The site on this target, a BFN domain-containing protein from Clostridia, posed a mixed chemical problem. Its strands offered backbone groups in need of hydrogen-bond partners, while nonpolar helix surfaces lay close to charged side chains that would be costly to bury. A 63-residue minibinder had to suit all of these at once. Every structure and every effect on binding described here was computed, not measured.

Target sequence: MIQMVVDKVGLDAESEQAIVLLKDVRGTTMLPIWVGPAEATAIALSIQGMKASRPLTCDLLKEIVDRLEAKVVMVLVTELKEQTYYATLVLGPPGGDNVEVDCRPSDGIALALRADAPIYVSEAVLAEAGVPSDQDSAGPIH

Starting binder: YDPNALLEEVIDGSRIFILALAPDRWELFDLRGRPVTDPRLRRFGRSWWEFFRDNVGPITPVN

Folding the sequences together gives this model.
Amino acid sequence: MIQMVVDKVGLDAESEQAIVLLKDVRGTTMLPIWVGPAEATAIALSIQGMKASRPLTCDLLKEIVDRLEAKVVMVLVTELKEQTYYATLVLGPPGGDNVEVDCRPSDGIALALRADAPIYVSEAVLAEAGVPSDQDSAGPIH
Amino acid sequence: YDPNALLEEVIDGSRIFILALAPDRWELFDLRGRPVTDPRLRRFGRSWWEFFRDNVGPITPVN
């Protein structure tokens, strides 16, 4: 498992879909994930330091976890199968073993950002869909 | 397959655009942080902003 961070959420002009760009914490590998518009919005708000006036689904999920006194431990992007990404949300209930919940990467990422939880991607997923990056040494922007 | 080349060489002027969000406005940037001026791309960005506004409602800074 490789720890990743959300680098950007953008609009892909060719597919007309939203895209989440994950980056290896060392900046050597990127993983593009196309996501639905609601989930992209939730992620974009988090990384841009904004929140909705009413709770979005992921805000509600975070509140439910908090009210049950559990912790969002991590999100794992585990598999890419037939163009579908699979992820696991790992929760830590009080006084018990961790539990695993199947989720879309977009939902898991949106929740992880709100909980300041780490995001991991399997090496198999990165081998299949990861892309090398040289952008960590980009020149000054004017 | 060179993904940096894919992001830069395949897209004439960049394929992926960043919608910057604020409580009452939006702006569209390319991956290099330059404002997008192409009217077709700005219509696409506006459509996204309107979807966002209609489904999310008012937004505020976290801090």

Each candidate carried binder substitutions made in the parent sequence, the best design up to that point.

## Candidate 1

P3K, F17M, F44Y and P61D were introduced together. Pro3 had no steady target contact, Phe17 paired its backbone with target Leu11 and lay against Ala13, Phe44 touched target Leu11, Ala13 and Glu16, and Pro61 met target Met50. The candidate was predicted to bind worse. No reliable pose emerged, so no single cause could be identified.

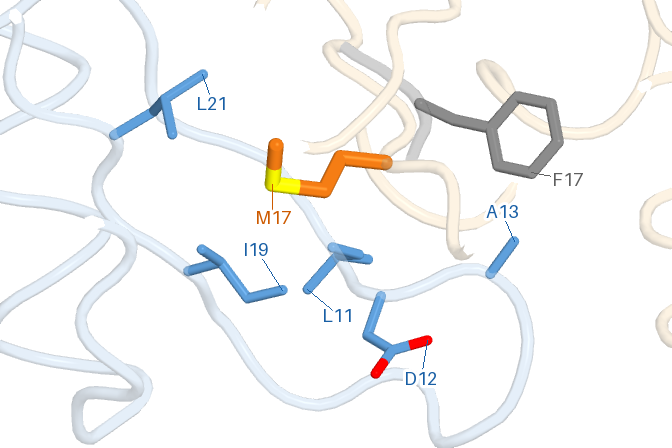
F17M near target Leu11, Asp12 and Ala13, with the old side chain gray, the new one orange and target residues blue. Here and below, any dashes link polar atoms that lie close in one sampled model; the text follows the consensus of the predictions, so the two can differ.

## Candidate 2

This candidate combined R15Y, L19N, F51H and V56I. Arg15 had formed salt bridges with target Asp12 and Glu14, and Leu19 a backbone hydrogen bond to target Gln48. Phe51 had rested on target Pro37, and Val56 on target Ala52 and Leu56. Predicted affinity was lower, and the binder's placement was uncertain. Losing the charge pairs was one possible reason among several.

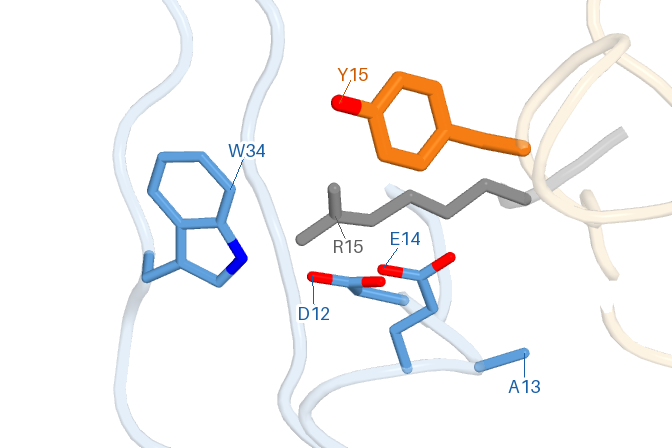
R15Y, overlaid on the parent pose, near target Asp12, Ala13 and Glu14.

## Candidate 3

I11F and W26F altered two strand residues without steady target contacts. The pair was superior by the score and entered the parent sequence. Phe11 reached target Val131, while Phe26 made no lasting contact. Binder Leu21 and Phe51 gained contacts with target Ala44 and Ala38, respectively, although two hydrogen bonds to target Gln48 disappeared. Added nonpolar burial may have helped, but neither substitution was tested alone.

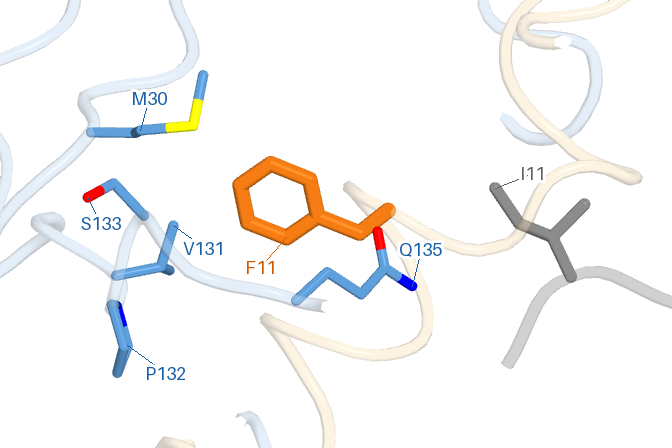
I11F near target Met30, Val131 and Pro132, with the old binder overlaid on the new pose.

## Candidate 4

Next came L6I, L19H, L21Y and P61A. Binder Leu21 had covered target Ala44, Leu45 and Gln48, Leu19 had grazed that glutamine, Pro61 had touched target Met50, and Leu6 had no steady partner. The candidate was predicted to bind far more weakly and could not be placed with confidence. A bulky tyrosine may have fitted the helix face poorly, though the other changes could also have contributed.

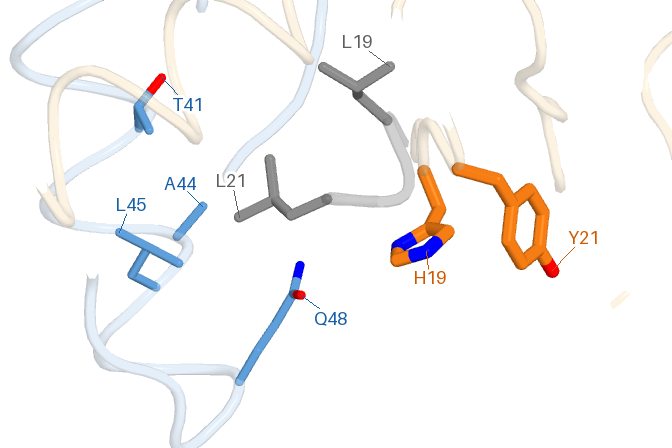
L19H and L21Y, overlaid on the parent pose, near target Ala44, Leu45 and Gln48.

## Candidate 5

I59V removed one carbon from a side chain lying against target Leu45, Met50 and Lys51. This candidate was inferior by the score, with no dependable pose. Since the substitution stood alone, the result suggested that valine was too short to fill this largely nonpolar patch.

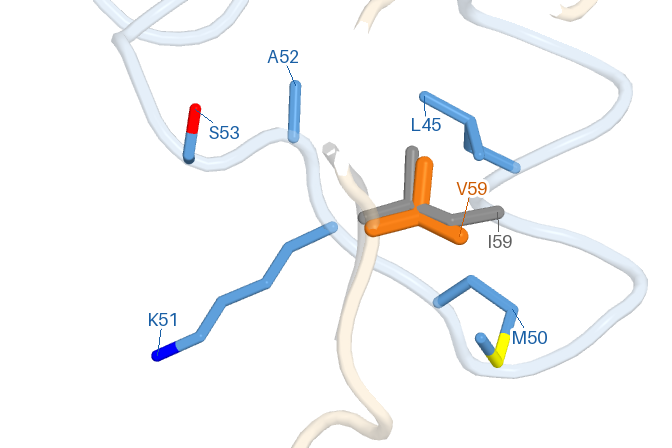
I59V near target Leu45, Met50 and Lys51.

## Candidate 6

N4I, R15E, L19E and F44L were made at once. Asn4 lacked a steady contact, Arg15 bridged target Asp12 and Glu14, Leu19 brushed target Gln48, and Phe44 touched target Glu16. Binding was predicted to be weaker, and the pose was unresolved. Glutamate at position 15 plausibly turned attraction into repulsion, but its effect was not isolated.

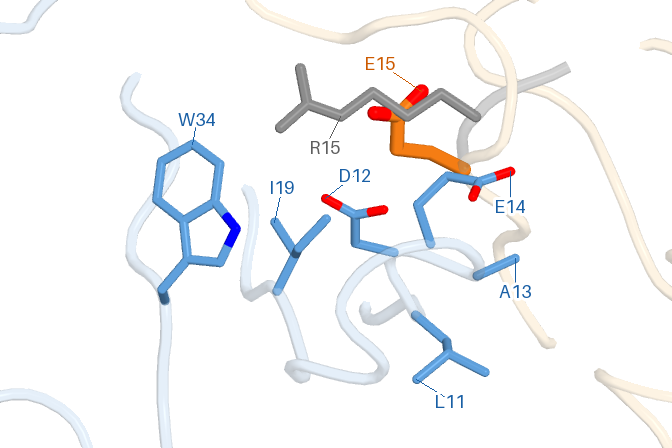
R15E near target Asp12, Ala13 and Glu14.

## Candidate 7

L6R and L31R replaced two leucines, the first without a steady partner and the second against target Lys8. Predicted affinity fell. The binder shifted, and Arg31 formed a salt bridge with target Asp134 while Arg6 stayed unengaged. Binder Phe51 left target Pro37 and Ala38, suggesting that the charge pair and other new contacts did not repay the lost packing.

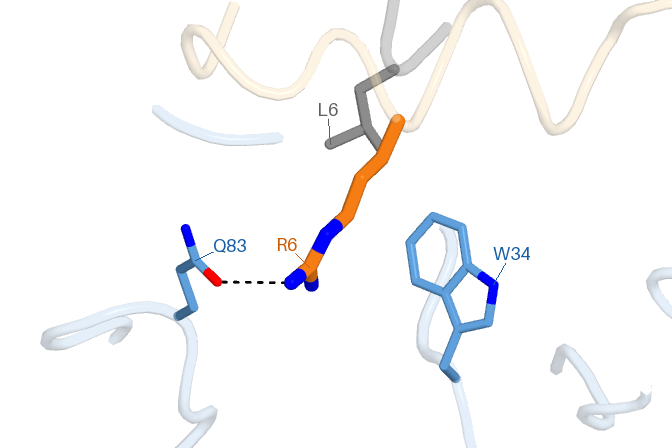
L6R near target Trp34 and Gln83, with the old binder overlaid on the new pose.

## Candidate 8

E8F put an aromatic ring on the binder's first strand, in place of a glutamate with no steady target contact. The candidate was predicted to bind far more tightly and became the parent sequence.

The pose shifted, with Phe8 settling against target Val9, Leu11 and Ala44. Binder Leu6 now met target Ala44 and Leu45, and the Leu7 backbone bonded to target Gln48, while Arg15 gave up target Asp12 and Ala13. The first strand took over the pairing with target Leu11 from the second. The likely reason was that a phenyl ring could be buried between the target's strand and helix, where a carboxylate would lose its water without compensation.

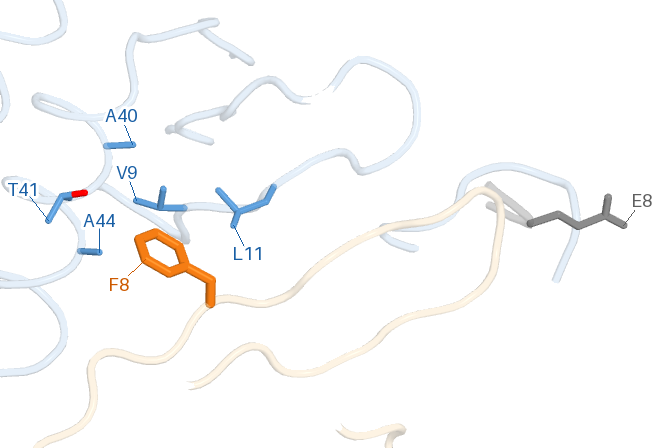
E8F near target Val9, Leu11 and Ala44, with the old binder overlaid on the new pose.

## Candidate 9

L6I and F8N changed the leucine on target Ala44 and Leu45 and the ring on target Val9, Leu11 and Ala44. Predicted affinity was much lower, and no credible pose remained. A small polar amide was probably a poor replacement for the ring, although the altered branching at position 6 may have added to the loss.

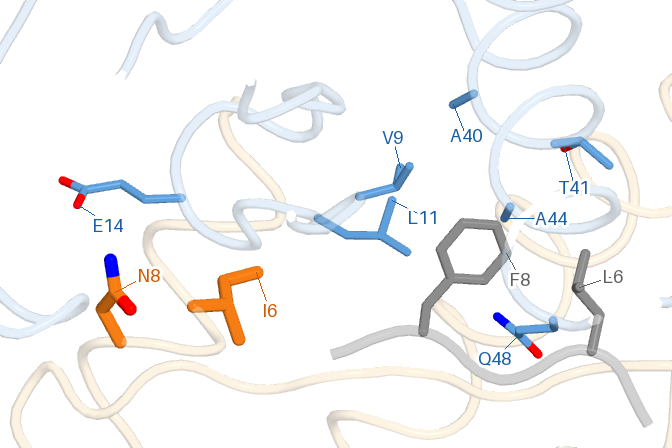
F8N and L6I, overlaid on the parent pose, near target Val9, Leu11 and Ala44.

## Candidate 10

F11M was paired with F26W, which restored the original tryptophan at a position without steady contacts. Phe11 had touched target Gly10 and formed backbone hydrogen bonds with target Leu11 and Ala13. The score was essentially unchanged, and the parent sequence was kept. Met11 lost the glycine contact but retained the bonds, suggesting that its backbone mattered most in this pose.

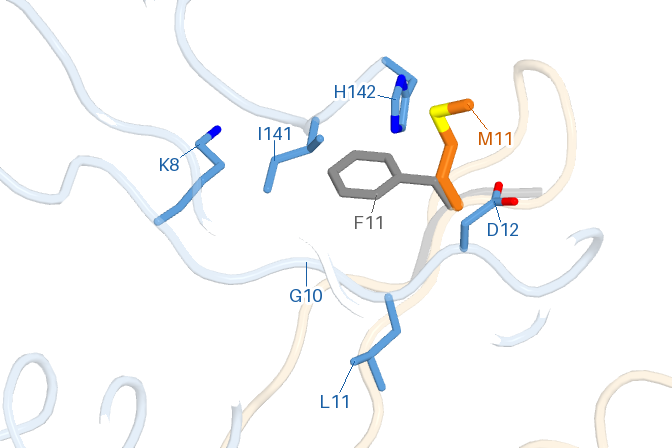
F11M near target Gly10, Leu11 and Asp12.

## Candidate 11

F8Y, V10A, F44I and I59L all altered interface residues. Phe8, Val10 and Phe44 shared target Leu11 among their partners, and Ile59 lay on target Leu45, Met50 and Lys51. The candidate was far inferior by the score.

In a shifted pose, Tyr8 had no steady contact, Ala10 only skimmed target Val131, and binder Leu6 and Leu7 left the target helix. Ile44 and Leu59 each kept some partners. The tyrosine hydroxyl may have been hard to bury, but four simultaneous changes left this uncertain.

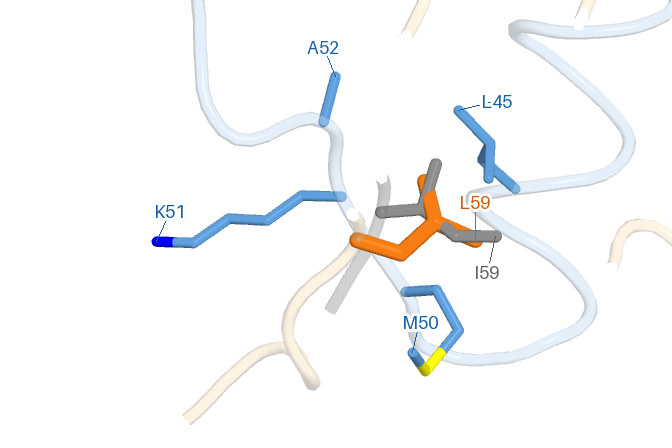
I59L near target Leu45, Met50 and Ala52.

## Candidate 12

E9I and V62L were tested together. Glu9 had a salt bridge to target Lys8 and a backbone bond to target Leu11, while Val62 lay along target Gly49, Met50 and Lys51. Predicted affinity held about level, so neither was adopted. Ile9 kept the backbone bond, Leu62 kept the valine's contacts, and binder Phe8 gained target Ala40. The lost salt bridge appeared dispensable, unless these changes offset it.

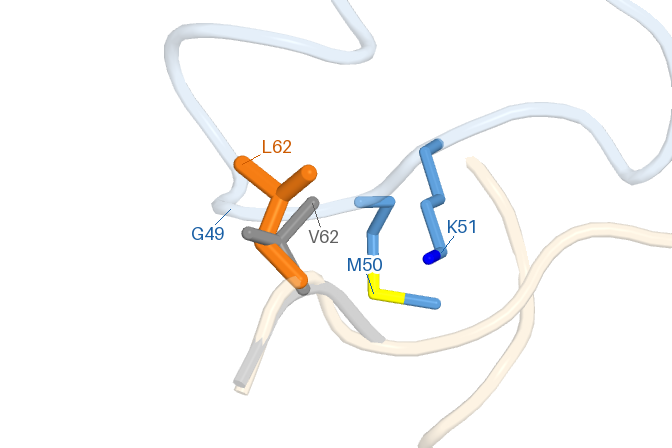
V62L near target Gly49, Met50 and Lys51.

## Candidate 13

F17Y added a hydroxyl to a second-strand residue that no longer held a steady target contact. The candidate was predicted to bind about as well as the parent sequence, which was retained. Tyr17 also stayed clear of the target, probably explaining the indifference, and the loss of peripheral contacts with target Gly10 and Ala13 had no evident cost.

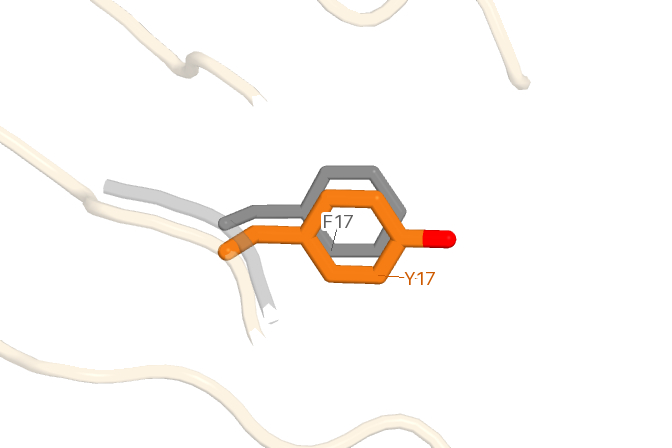
F17Y, with no target residue close enough to be drawn.

## Candidate 14

N4S and F44L shortened two side chains. Asn4 had touched target Met50, and Phe44 had spanned target Leu11, Asp12, Ala13 and Glu16. Predicted binding scarcely changed, and the parent sequence stood. Ser4 only grazed the methionine, and Leu44 kept just the alanine and glutamate. New contacts from binder Phe8 and Trp48 to target Ala40 may have compensated.

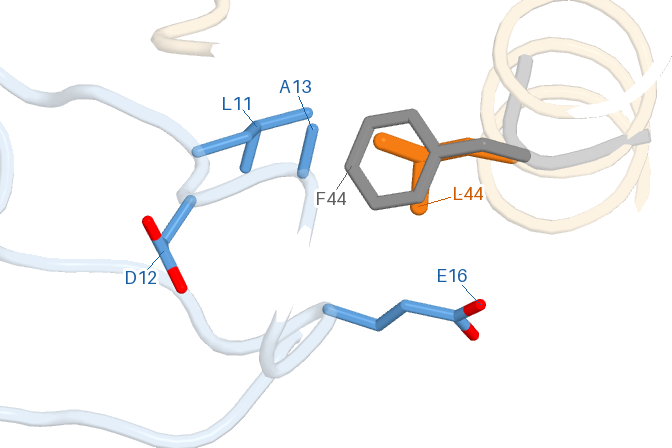
F44L near target Leu11, Ala13 and Glu16.

## Candidate 15

Y1F, F17Y, F29L and G45A changed four positions, none in steady contact with the target. Predicted affinity was higher, and all four passed into the parent sequence. The new residues made no steady target contacts either, so the interface did not explain the gain. Alanine favors helices more than glycine does, and Ala45 may have steadied the binder's helix. Only F17Y had been tried alone, with no clear effect.

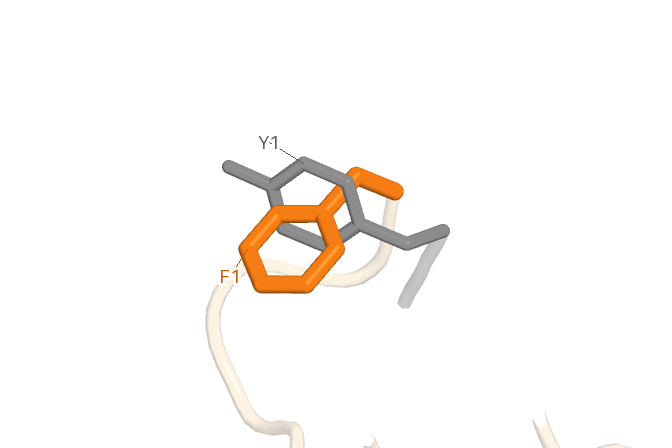
Y1F, with no target residue close enough to be drawn.

## Candidate 16

F51I and P58S replaced the ring on target Pro37 and Ala38 and a proline whose backbone bonded to target Ser53. The candidate was predicted to bind worse. Ser58 kept the bond, but Ile51 reached only the target proline, and binder Val56 and Ile59 lost target Thr41 and Met50, respectively. A smaller side chain at 51, a looser loop at 58, or both may have been responsible.

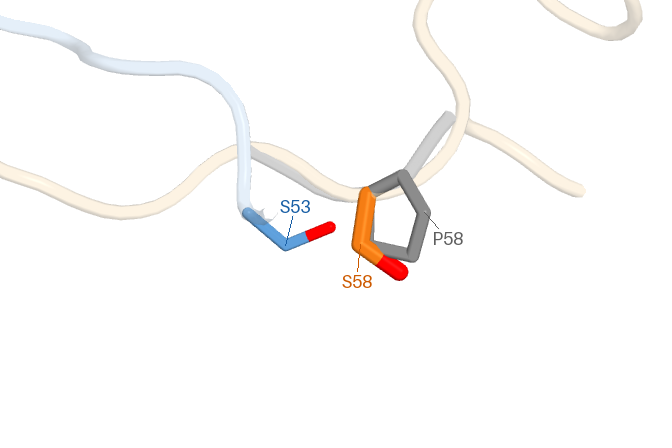
P58S beside target Ser53.

## The resulting design

Candidate 15 was the best overall, carrying Y1F, E8F, I11F, F17Y, W26F, F29L and G45A. It was far superior to the start by the score, and its interface was predicted with confidence.

Final binder: FDPNALLFEVFDGSRIYILALAPDRFELLDLRGRPVTDPRLRRFARSWWEFFRDNVGPITPVN

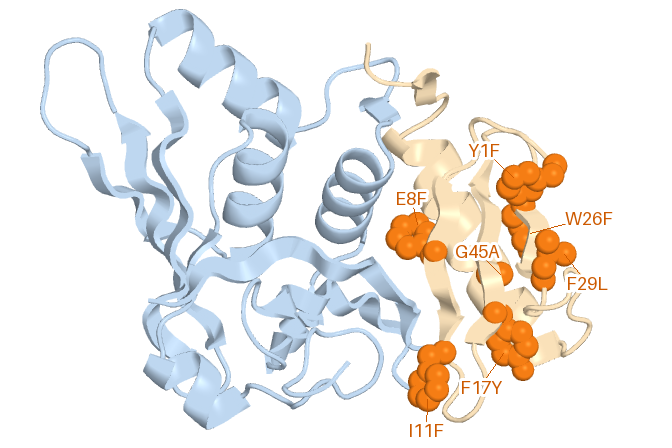
The final complex, with the target pale blue, the binder pale orange and side chains differing from the start as orange spheres.

## What the predictions favored

The predictions favored nonpolar packing between two stretches of backbone pairing. Binder Glu9 and Phe11 paired with the target around Leu11 and Ala13, while Pro58, Thr60 and Val62 paired with target Ser53, Lys51 and Gly49. The best-supported side chains, each tested by a single substitution, were phenylalanine at position 8, against target Val9, Leu11 and Ala44, and isoleucine at 59, against target Leu45 and Met50.

Around them, binder Leu6 covered target Ala44 and Leu45, Val10 and Trp48 met target Leu11, and Phe51 lay on target Pro37 and Ala38. These positions appeared to suit hydrophobic residues, though none was varied alone. Positions 9, 11, 44 and 62 tolerated the alternatives Ile, Met, Leu and Leu, respectively, in paired substitutions.

The predictions argued against charged or polar groups at position 8, against shortening Ile59 and, less firmly, against shrinking Phe51. They also gave no support for seeking salt bridges at the expense of nonpolar packing.